Redesigning a nanobody against ribonuclease VapC

An aspartate at the end of a helix stood out in this largely helical site on the bacterial ribonuclease VapC, lying beside a hydrophobic patch bordered by charged side chains. All structures and binding effects described here came from computation, not measurement.

Target sequence: MSAEPWFVDTNVLVYIFDDDSPRKQKVARELLDEEADRIVLSTQVLSEFYVTVTRKLARPLSTDRAIEALDALCDLPIHTLGTEVVRLAVRRSARSQVSYWDALIIETALAAGATVLLTEDLQDGQKFGDLRVANPLLGRPT

Starting nanobody: EVQLVESGGGVVQPGGSLRLSCVASRIKSRRLLMAWYRQTPGNQRDWLATITSRGITKYADSVKGRFTVSRDNAKNTVYLQMNSLRPEDTALYYCRDGLYDYWGQGTLVTVSS

This is the structural model for those sequences.
């Protein structure tokens, strides 16, 4: 990759499809459009995406529409979670106060080689080794 | 606001060729998955072909070997080359952004002797 990778968490990704949050949707779509060459997702993010857009949005996607969206997203680099990432996440959550699920996203982003984790759920600006958390709804990371 | 604009439709004799274009206005979108569909009156839109941003293509059996989808990312354009056209290919042809679910207005292709 010519640009340093940015890992996108599920909560940011799903705004692309959230017609009831148009400001957040615009931010998420512009992020993808302008920074696509550096975006990385994971198999966990895709799984959570499917459940969220079909069951949790105020206006859910149909199954067929969600499948089409997944097919499009699979053209991005997708990091497959292996057992090593799971083990690292278990150790991180046992040693710190981050939840297991947050630890899993952190460890997956690190394993994918990302330098930025785009998410709403962690503290903006927080660092985990070479990984920096950024909330794109507060401004585009630099 | 994003618009997809199809062009290149027209009237052509059986066995002829046409090249359709789909241009995205005002977007820097990577357009991760683009597709062509067609529709005859009273019917649902039929999927024809798909192309990813990396150039991976798929085709419906009804057009495989006769139609070729391609893209020029520098021009934000996706093409459908249609060869060996038949009267049953007469339809309104649409392009679609598969990620954002944008549709164009369509371009009419008429194949008649």
């Amino acid at each position: 990759m010519s640009a340093e990778p940015w890992f996108v968490d599920t909560n940011v990704l799903v705004y692309i499809f959230d017609d009831d949050s148009p400001r957040k949707q615009k931010v998420a779509r512009e992020l993808l459009d302008e920074e696509a060459d550096r975006i990385v997702l994971s198999t966990q993010v895709l799984s959570e995406f499917y459940v969220t857009v079909t069951r949790k949005l105020a206006r859910p996607l149909s199954t067929d529409r969600a499948i089409e969206a997944l097919d499009a997203l699979c053209d991005l680099p997708i990091h497959t979670l292996g057992t090593e990432v799971v083990r690292l996440a278990v150790r991180r959550s046992a040693r710190s106060q981050v939840s297991y699920w947050d630890a899993l996203i952190i460890e997956t982003a690190l394993a994918a080689g990302a330098t930025v984790l785009l998410t709403e759920d962690l503290q903006d600006g927080q660092k985990f080794g070479d990984l920096r958390v950024a909330n794109p709804l507060l401004g585009r990371p630099t | 606001e994003v618009q997809l604009v199809e062009s290149g439709g027209g009237v052509v004799q059986p066995g002829g060729s046409l090249r359709l274009s789909c241009v995205a206005s005002r977007i820097k979108s990577r357009r991760l998955l683009m597709a062509w569909y067609r529709q005859t009156p009273g019917n649902q839109r039929d999927w024809l072909a798909t192309i990813t941003s990396r150039g991976i293509t798929k085709y419906a059996d009804s057009v495989k070997g006769r139609f070729t989808v391609s893209r020029d990312n520098a021009k934000n354009t996706v093409y459908l080359q249609m060869n060996s056209l038949r009267p049953e290919d007469t339809a309104l042809y649409y392009c679609r952004d598969g990620l954002y679910d944008y549709w164009g207005q369509g371009t009419l292709v008429t194949v008649s002797s």

Residues are numbered sequentially along each chain, not by an antibody scheme. In the starting model, the binder's CDR2 hydrogen-bonded to that aspartate, target Asp75, while CDR1 and CDR3 covered the neighboring surface. Each candidate carried replacements in the binder and was compared with the parent sequence, meaning the best design up to that point.

1. With Leu33Ala in CDR1, predicted affinity decreased relative to the parent sequence. Leucine had rested against target Asp71 and Ala72. Alanine made a backbone hydrogen bond to target Asp75 but reached neither former partner, and binder Thr52 lost its hydrogen bond to Asp75. A methyl group was probably too short to cover this stretch of helix.

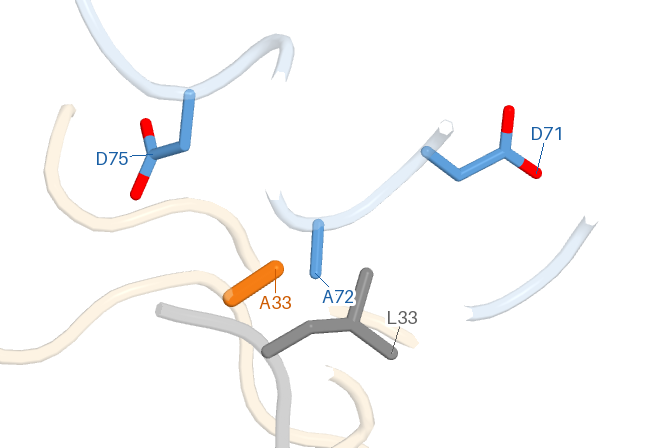
Leu33Ala near target Asp71, Ala72 and Asp75, with the old side chain gray, the new one orange and target residues blue. Here and below, any dashes link polar atoms that lie close in one sampled model; a bond that most other predictions lack is treated as absent in the text.

2. Thr57Ile in CDR2 likely left complex formation about unaffected. Neither threonine nor isoleucine made steady contact with the target, so the added hydrophobic surface apparently had nothing to bury itself against. Threonine stayed.

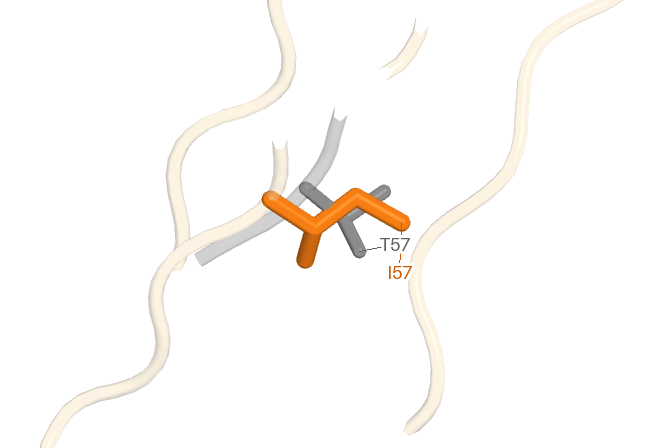
Thr57Ile, with no target residue close enough to be drawn.

3. As far as predicted binding went, Ser53Gly in CDR2 together with Leu99Asn in CDR3 was highly detrimental. Ser53 had hydrogen-bonded to target Asp75 through both backbone and side chain, while Leu99 had nestled among target Phe17, Ala69, Ala72 and Leu73. The candidate could not be placed reliably on the target. Removing a hydroxyl and putting a polar amide on a hydrophobic patch were both plausible causes.

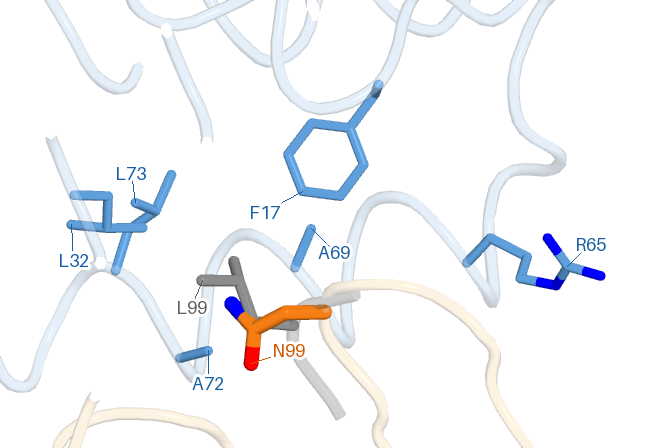
Leu99Asn with target Phe17, Leu32, Arg65, Ala69, Ala72 and Leu73.

4. Within CDR1, Ser29Tyr did not appreciably alter predicted affinity. Serine had only grazed target Asp33, whereas tyrosine lay against both Asp33 and Glu34. Covering these acidic residues with a ring may have been worth little, and binder Leu33 lost touch with target Asp71. The parent sequence was kept.

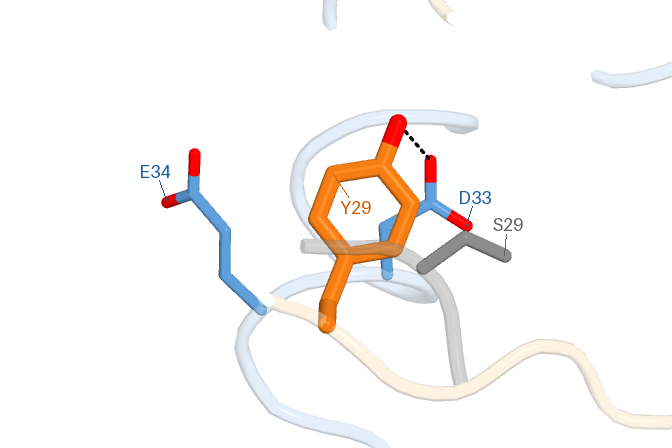
Ser29Tyr beside target Asp33 and Glu34.

5. The candidate with Asp101Tyr in CDR3 had lower computed affinity than the parent sequence. Aspartate had formed a salt bridge with target Arg65. Tyrosine still touched that arginine and hydrogen-bonded to it, but supplied no countercharge. Binder Leu99 also slipped off target Leu73, so the cost may have come from disturbing the loop as well as from removing the charge.

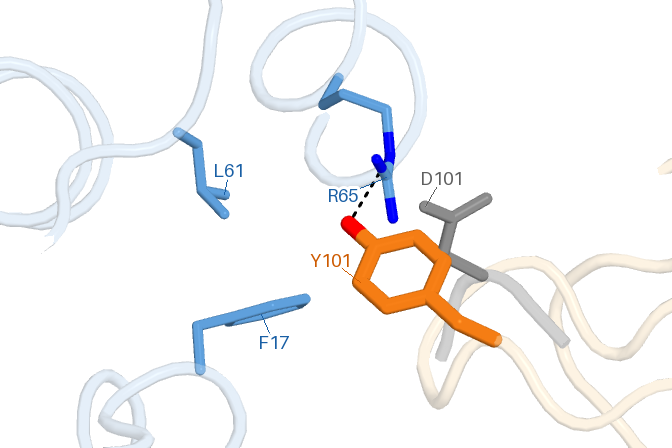
Asp101Tyr with target Phe17, Leu61 and Arg65.

6. Tyr102Thr in CDR3 likely made little difference to complex formation. Tyrosine had hydrogen-bonded to target Arg29, and the shorter threonine found no lasting partner. That bond therefore seemed dispensable, although the replacement offered no gain and was not kept.

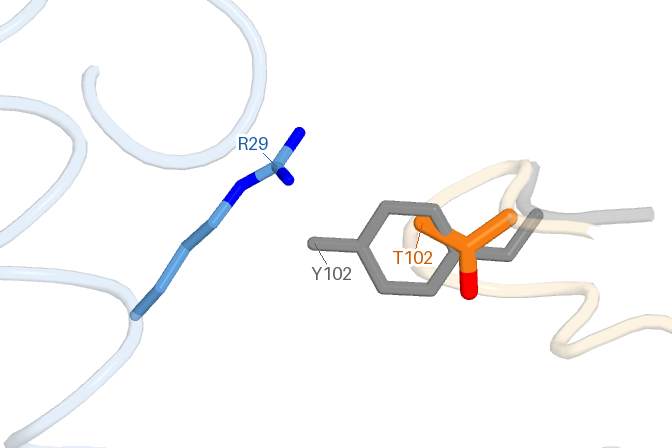
Tyr102Thr near target Arg29.

7. For binding the target, Leu32Met in CDR1 was predicted to be detrimental. The binder's leucine had fitted against target Leu32, Ala72 and Leu76. Methionine kept only Leu76 of these and leaned toward target Asp75, from which binder Thr52 came away. The branched leucine presumably suited this surface better than a flexible, unbranched chain.

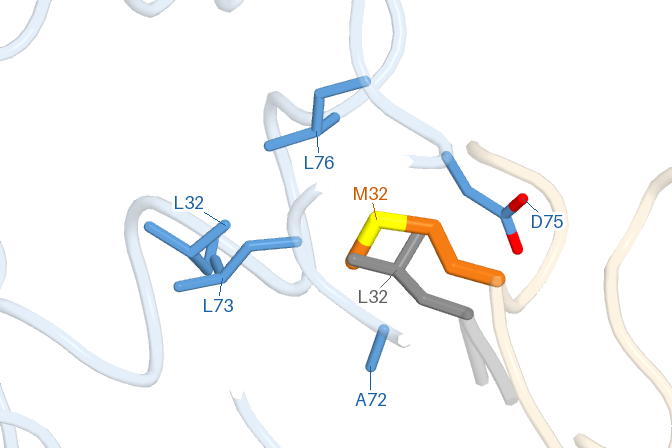
Leu32Met among target Leu32, Ala72, Leu73, Asp75 and Leu76.

8. The Ser29Gly change in CDR1 increased predicted affinity, giving a new parent sequence. Like serine, glycine hardly engaged the target, just skimming Asp33 and Glu34. Its neighbors did more: binder Lys28 met target Glu34, and binder Arg31 formed a salt bridge with target Asp33, although binder Arg30 left target Ala36. Extra backbone freedom may have let the loop settle differently.

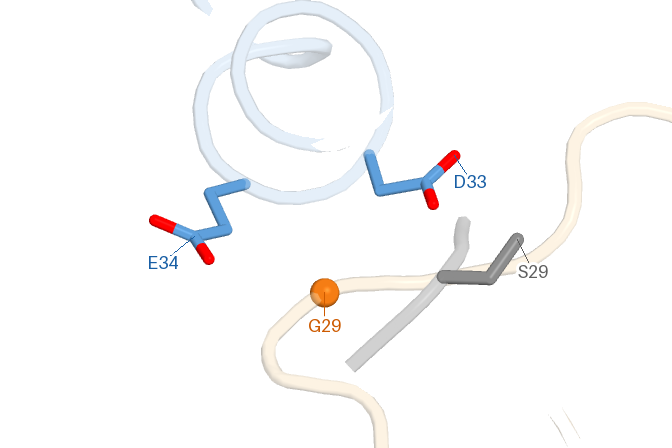
Ser29Gly beside target Asp33 and Glu34.

9. With Gly29Ser in CDR1 and Gly98Thr in CDR3, predicted affinity rose again, and both were carried forward. The restored serine lightly brushed target Asp33. Thr98 kept glycine's backbone hydrogen bond to target Arg65 and added side-chain contact with target Glu68 and Ala72, probably filling space that glycine had left empty. Binder Leu33 also gained a backbone hydrogen bond to target Asp75. Since this candidate differed from the starting nanobody only at position 98, its advantage over the start could be credited to threonine.

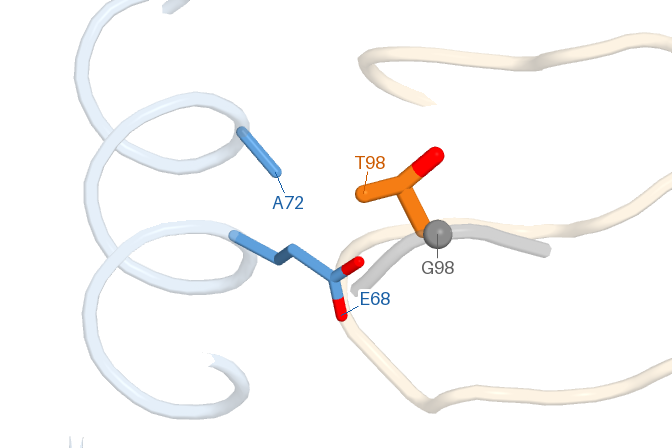
Gly98Thr against target Glu68 and Ala72.

10. Arg31Pro in CDR1 combined with Arg96Lys in CDR3 likely left complex formation much as it was. Proline gave up the salt bridge to target Asp33. Lysine preserved the one to target Glu68 without sitting close to the positive target Arg65, as arginine had. A loss and a gain may have cancelled, or both may have been minor. Neither replacement was kept.

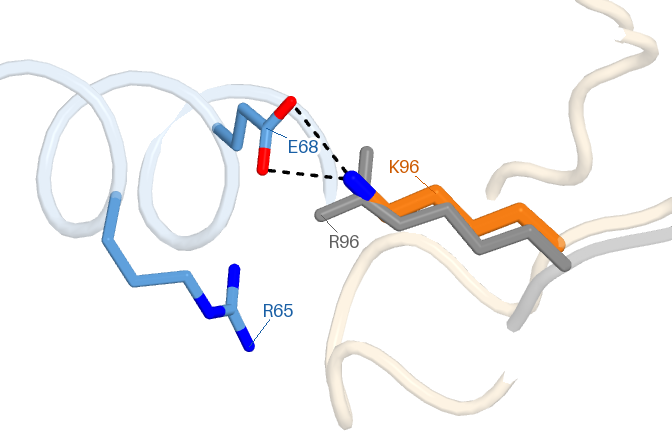
Arg96Lys with target Arg65 and Glu68.

11. In terms of modelled binding, Tyr100Leu in CDR3 was beneficial, and it entered the parent sequence. Tyrosine had touched target Ile16, Arg29 and Asp33, hydrogen-bonding to the last. Leucine lay against target Arg29 and Leu32 and made a backbone hydrogen bond to Arg29. Binder Val2 reached target Asp33, and binder Ser29 met target Glu34 and Glu35. Nonpolar contact and this rearrangement may have outweighed the lost polar bonds. These included the salt bridge from binder Asp101 to target Arg65, which thus appeared nonessential.

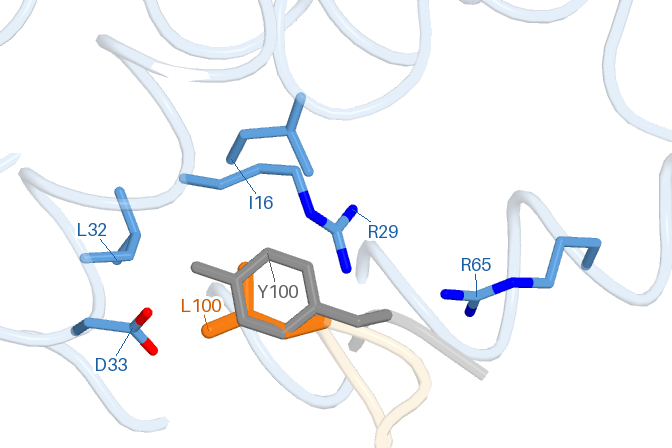
Tyr100Leu with target Ile16, Arg29, Leu32, Asp33 and Arg65.

12. Together, Ser53Val in CDR2 and Arg96Met in CDR3 sharply decreased predicted affinity. Valine touched target Asp75 but made neither of serine's hydrogen bonds. Methionine lost the salt bridge to target Glu68 and found no stable contact. Two target carboxylates had each lost a polar partner, a likely explanation, though the cost could not be divided between the replacements.

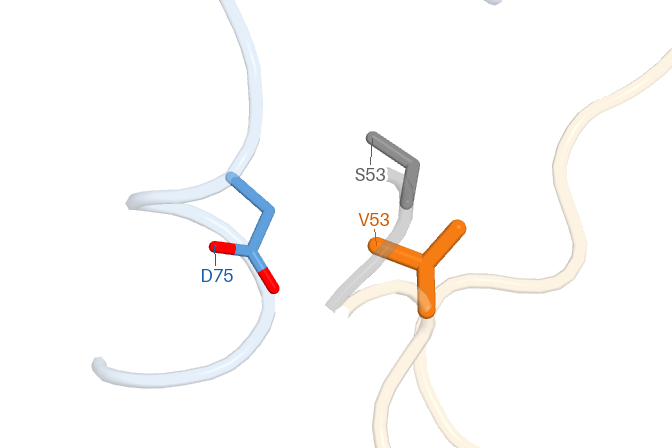
Ser53Val beside target Asp75.

13. With Leu100Trp in CDR3, computed affinity roughly matched that of the parent sequence, so leucine stayed. Tryptophan retained contact with target Arg29 and Leu32 and extended to target Ile16 and Asp33. It lacked leucine's backbone hydrogen bond, however, and the contacts recently gained by binder Val2 and Ser29 disappeared. There was evidently room for a large ring, so size alone seemed not to explain leucine's advantage over tyrosine.

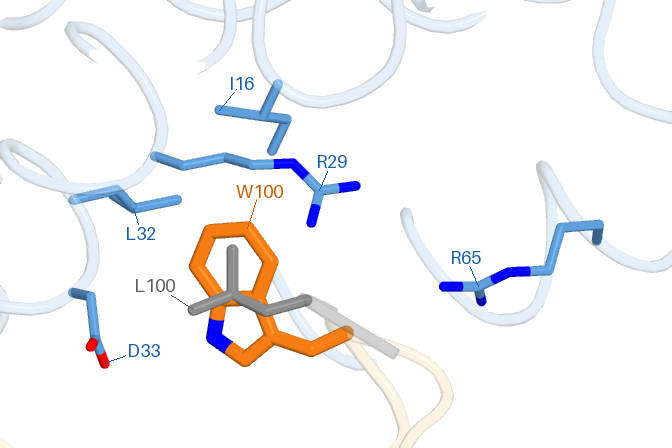
Leu100Trp with target Ile16, Arg29, Leu32, Asp33 and Arg65.

14. Leu32Arg in CDR1 likely disfavored complex formation. In this parent sequence, the leucine had rested on target Asp75 and Leu76. Arginine abandoned both, forming a salt bridge with target Asp33 and a hydrogen bond to the backbone of target Leu32, while binder Ser29 lost several contacts. As with methionine, giving up leucine's fit appeared costly, even with new polar bonds in exchange.

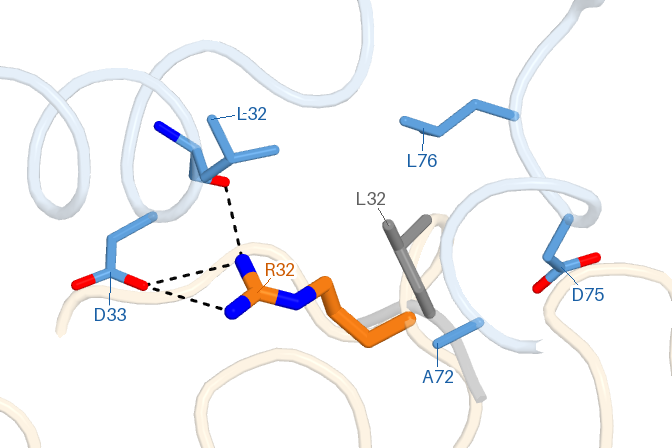
Leu32Arg among target Leu32, Asp33, Ala72, Asp75 and Leu76.

15. For predicted binding, Ser53Thr in CDR2 with Leu99Met in CDR3 was strongly detrimental. Threonine kept the backbone hydrogen bond to target Asp75 but, despite its hydroxyl, lost the side-chain one. Methionine stayed on the hydrophobic patch but lost contact with target Ala72 and the backbone hydrogen bond to target Arg65. Both replacements were conservative, suggesting that at least one of these positions required a precise shape.

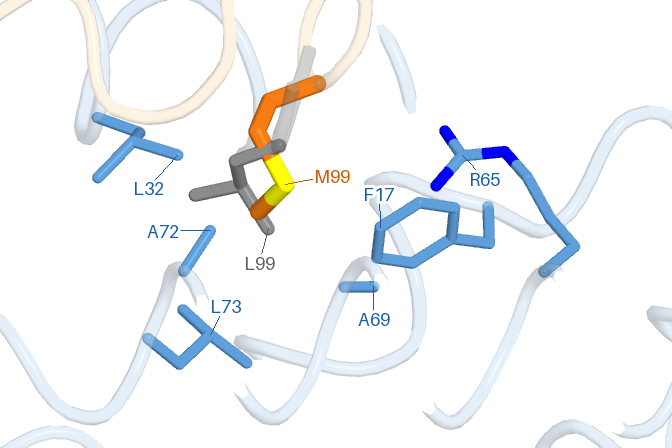
Leu99Met with target Phe17, Leu32, Arg65, Ala69, Ala72 and Leu73.

The best design overall was candidate 11, which differed from the start by Gly98Thr and Tyr100Leu. It was predicted to bind far better than the starting nanobody, with a confidently modelled interface.

Final sequence: EVQLVESGGGVVQPGGSLRLSCVASRIKSRRLLMAWYRQTPGNQRDWLATITSRGITKYADSVKGRFTVSRDNAKNTVYLQMNSLRPEDTALYYCRDTLLDYWGQGTLVTVSS

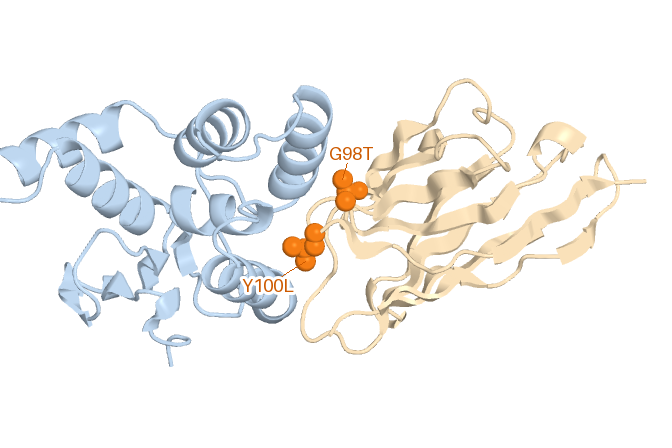
The final complex, with the target pale blue, the binder pale orange and side chains that differ from the start as orange spheres.

Overall, the predictions favored well-fitted, mostly nonpolar side chains over the target's hydrophobic patch. Binder Leu99 covered target Phe17, Leu32, Ala69, Ala72 and Leu73, while the binder's Leu32 met target Leu76 and its Leu33 covered target Asp71 and Ala72. Threonine was preferred to glycine at binder position 98, and leucine or tryptophan to tyrosine at 100.

Around the patch, the predictions favored keeping Ser53 hydrogen-bonded to target Asp75 and a positive residue at binder position 96 facing target Glu68. Every replacement of Ser53 or Leu99 was part of a pair that fared far worse, so their individual importance remained an inference. The single replacements to avoid were alanine at binder position 33, methionine or arginine at 32, and tyrosine at 101. Binder positions 29, 57 and 102 tolerated the replacements tried, and extra contacts alone did not reliably improve predicted binding.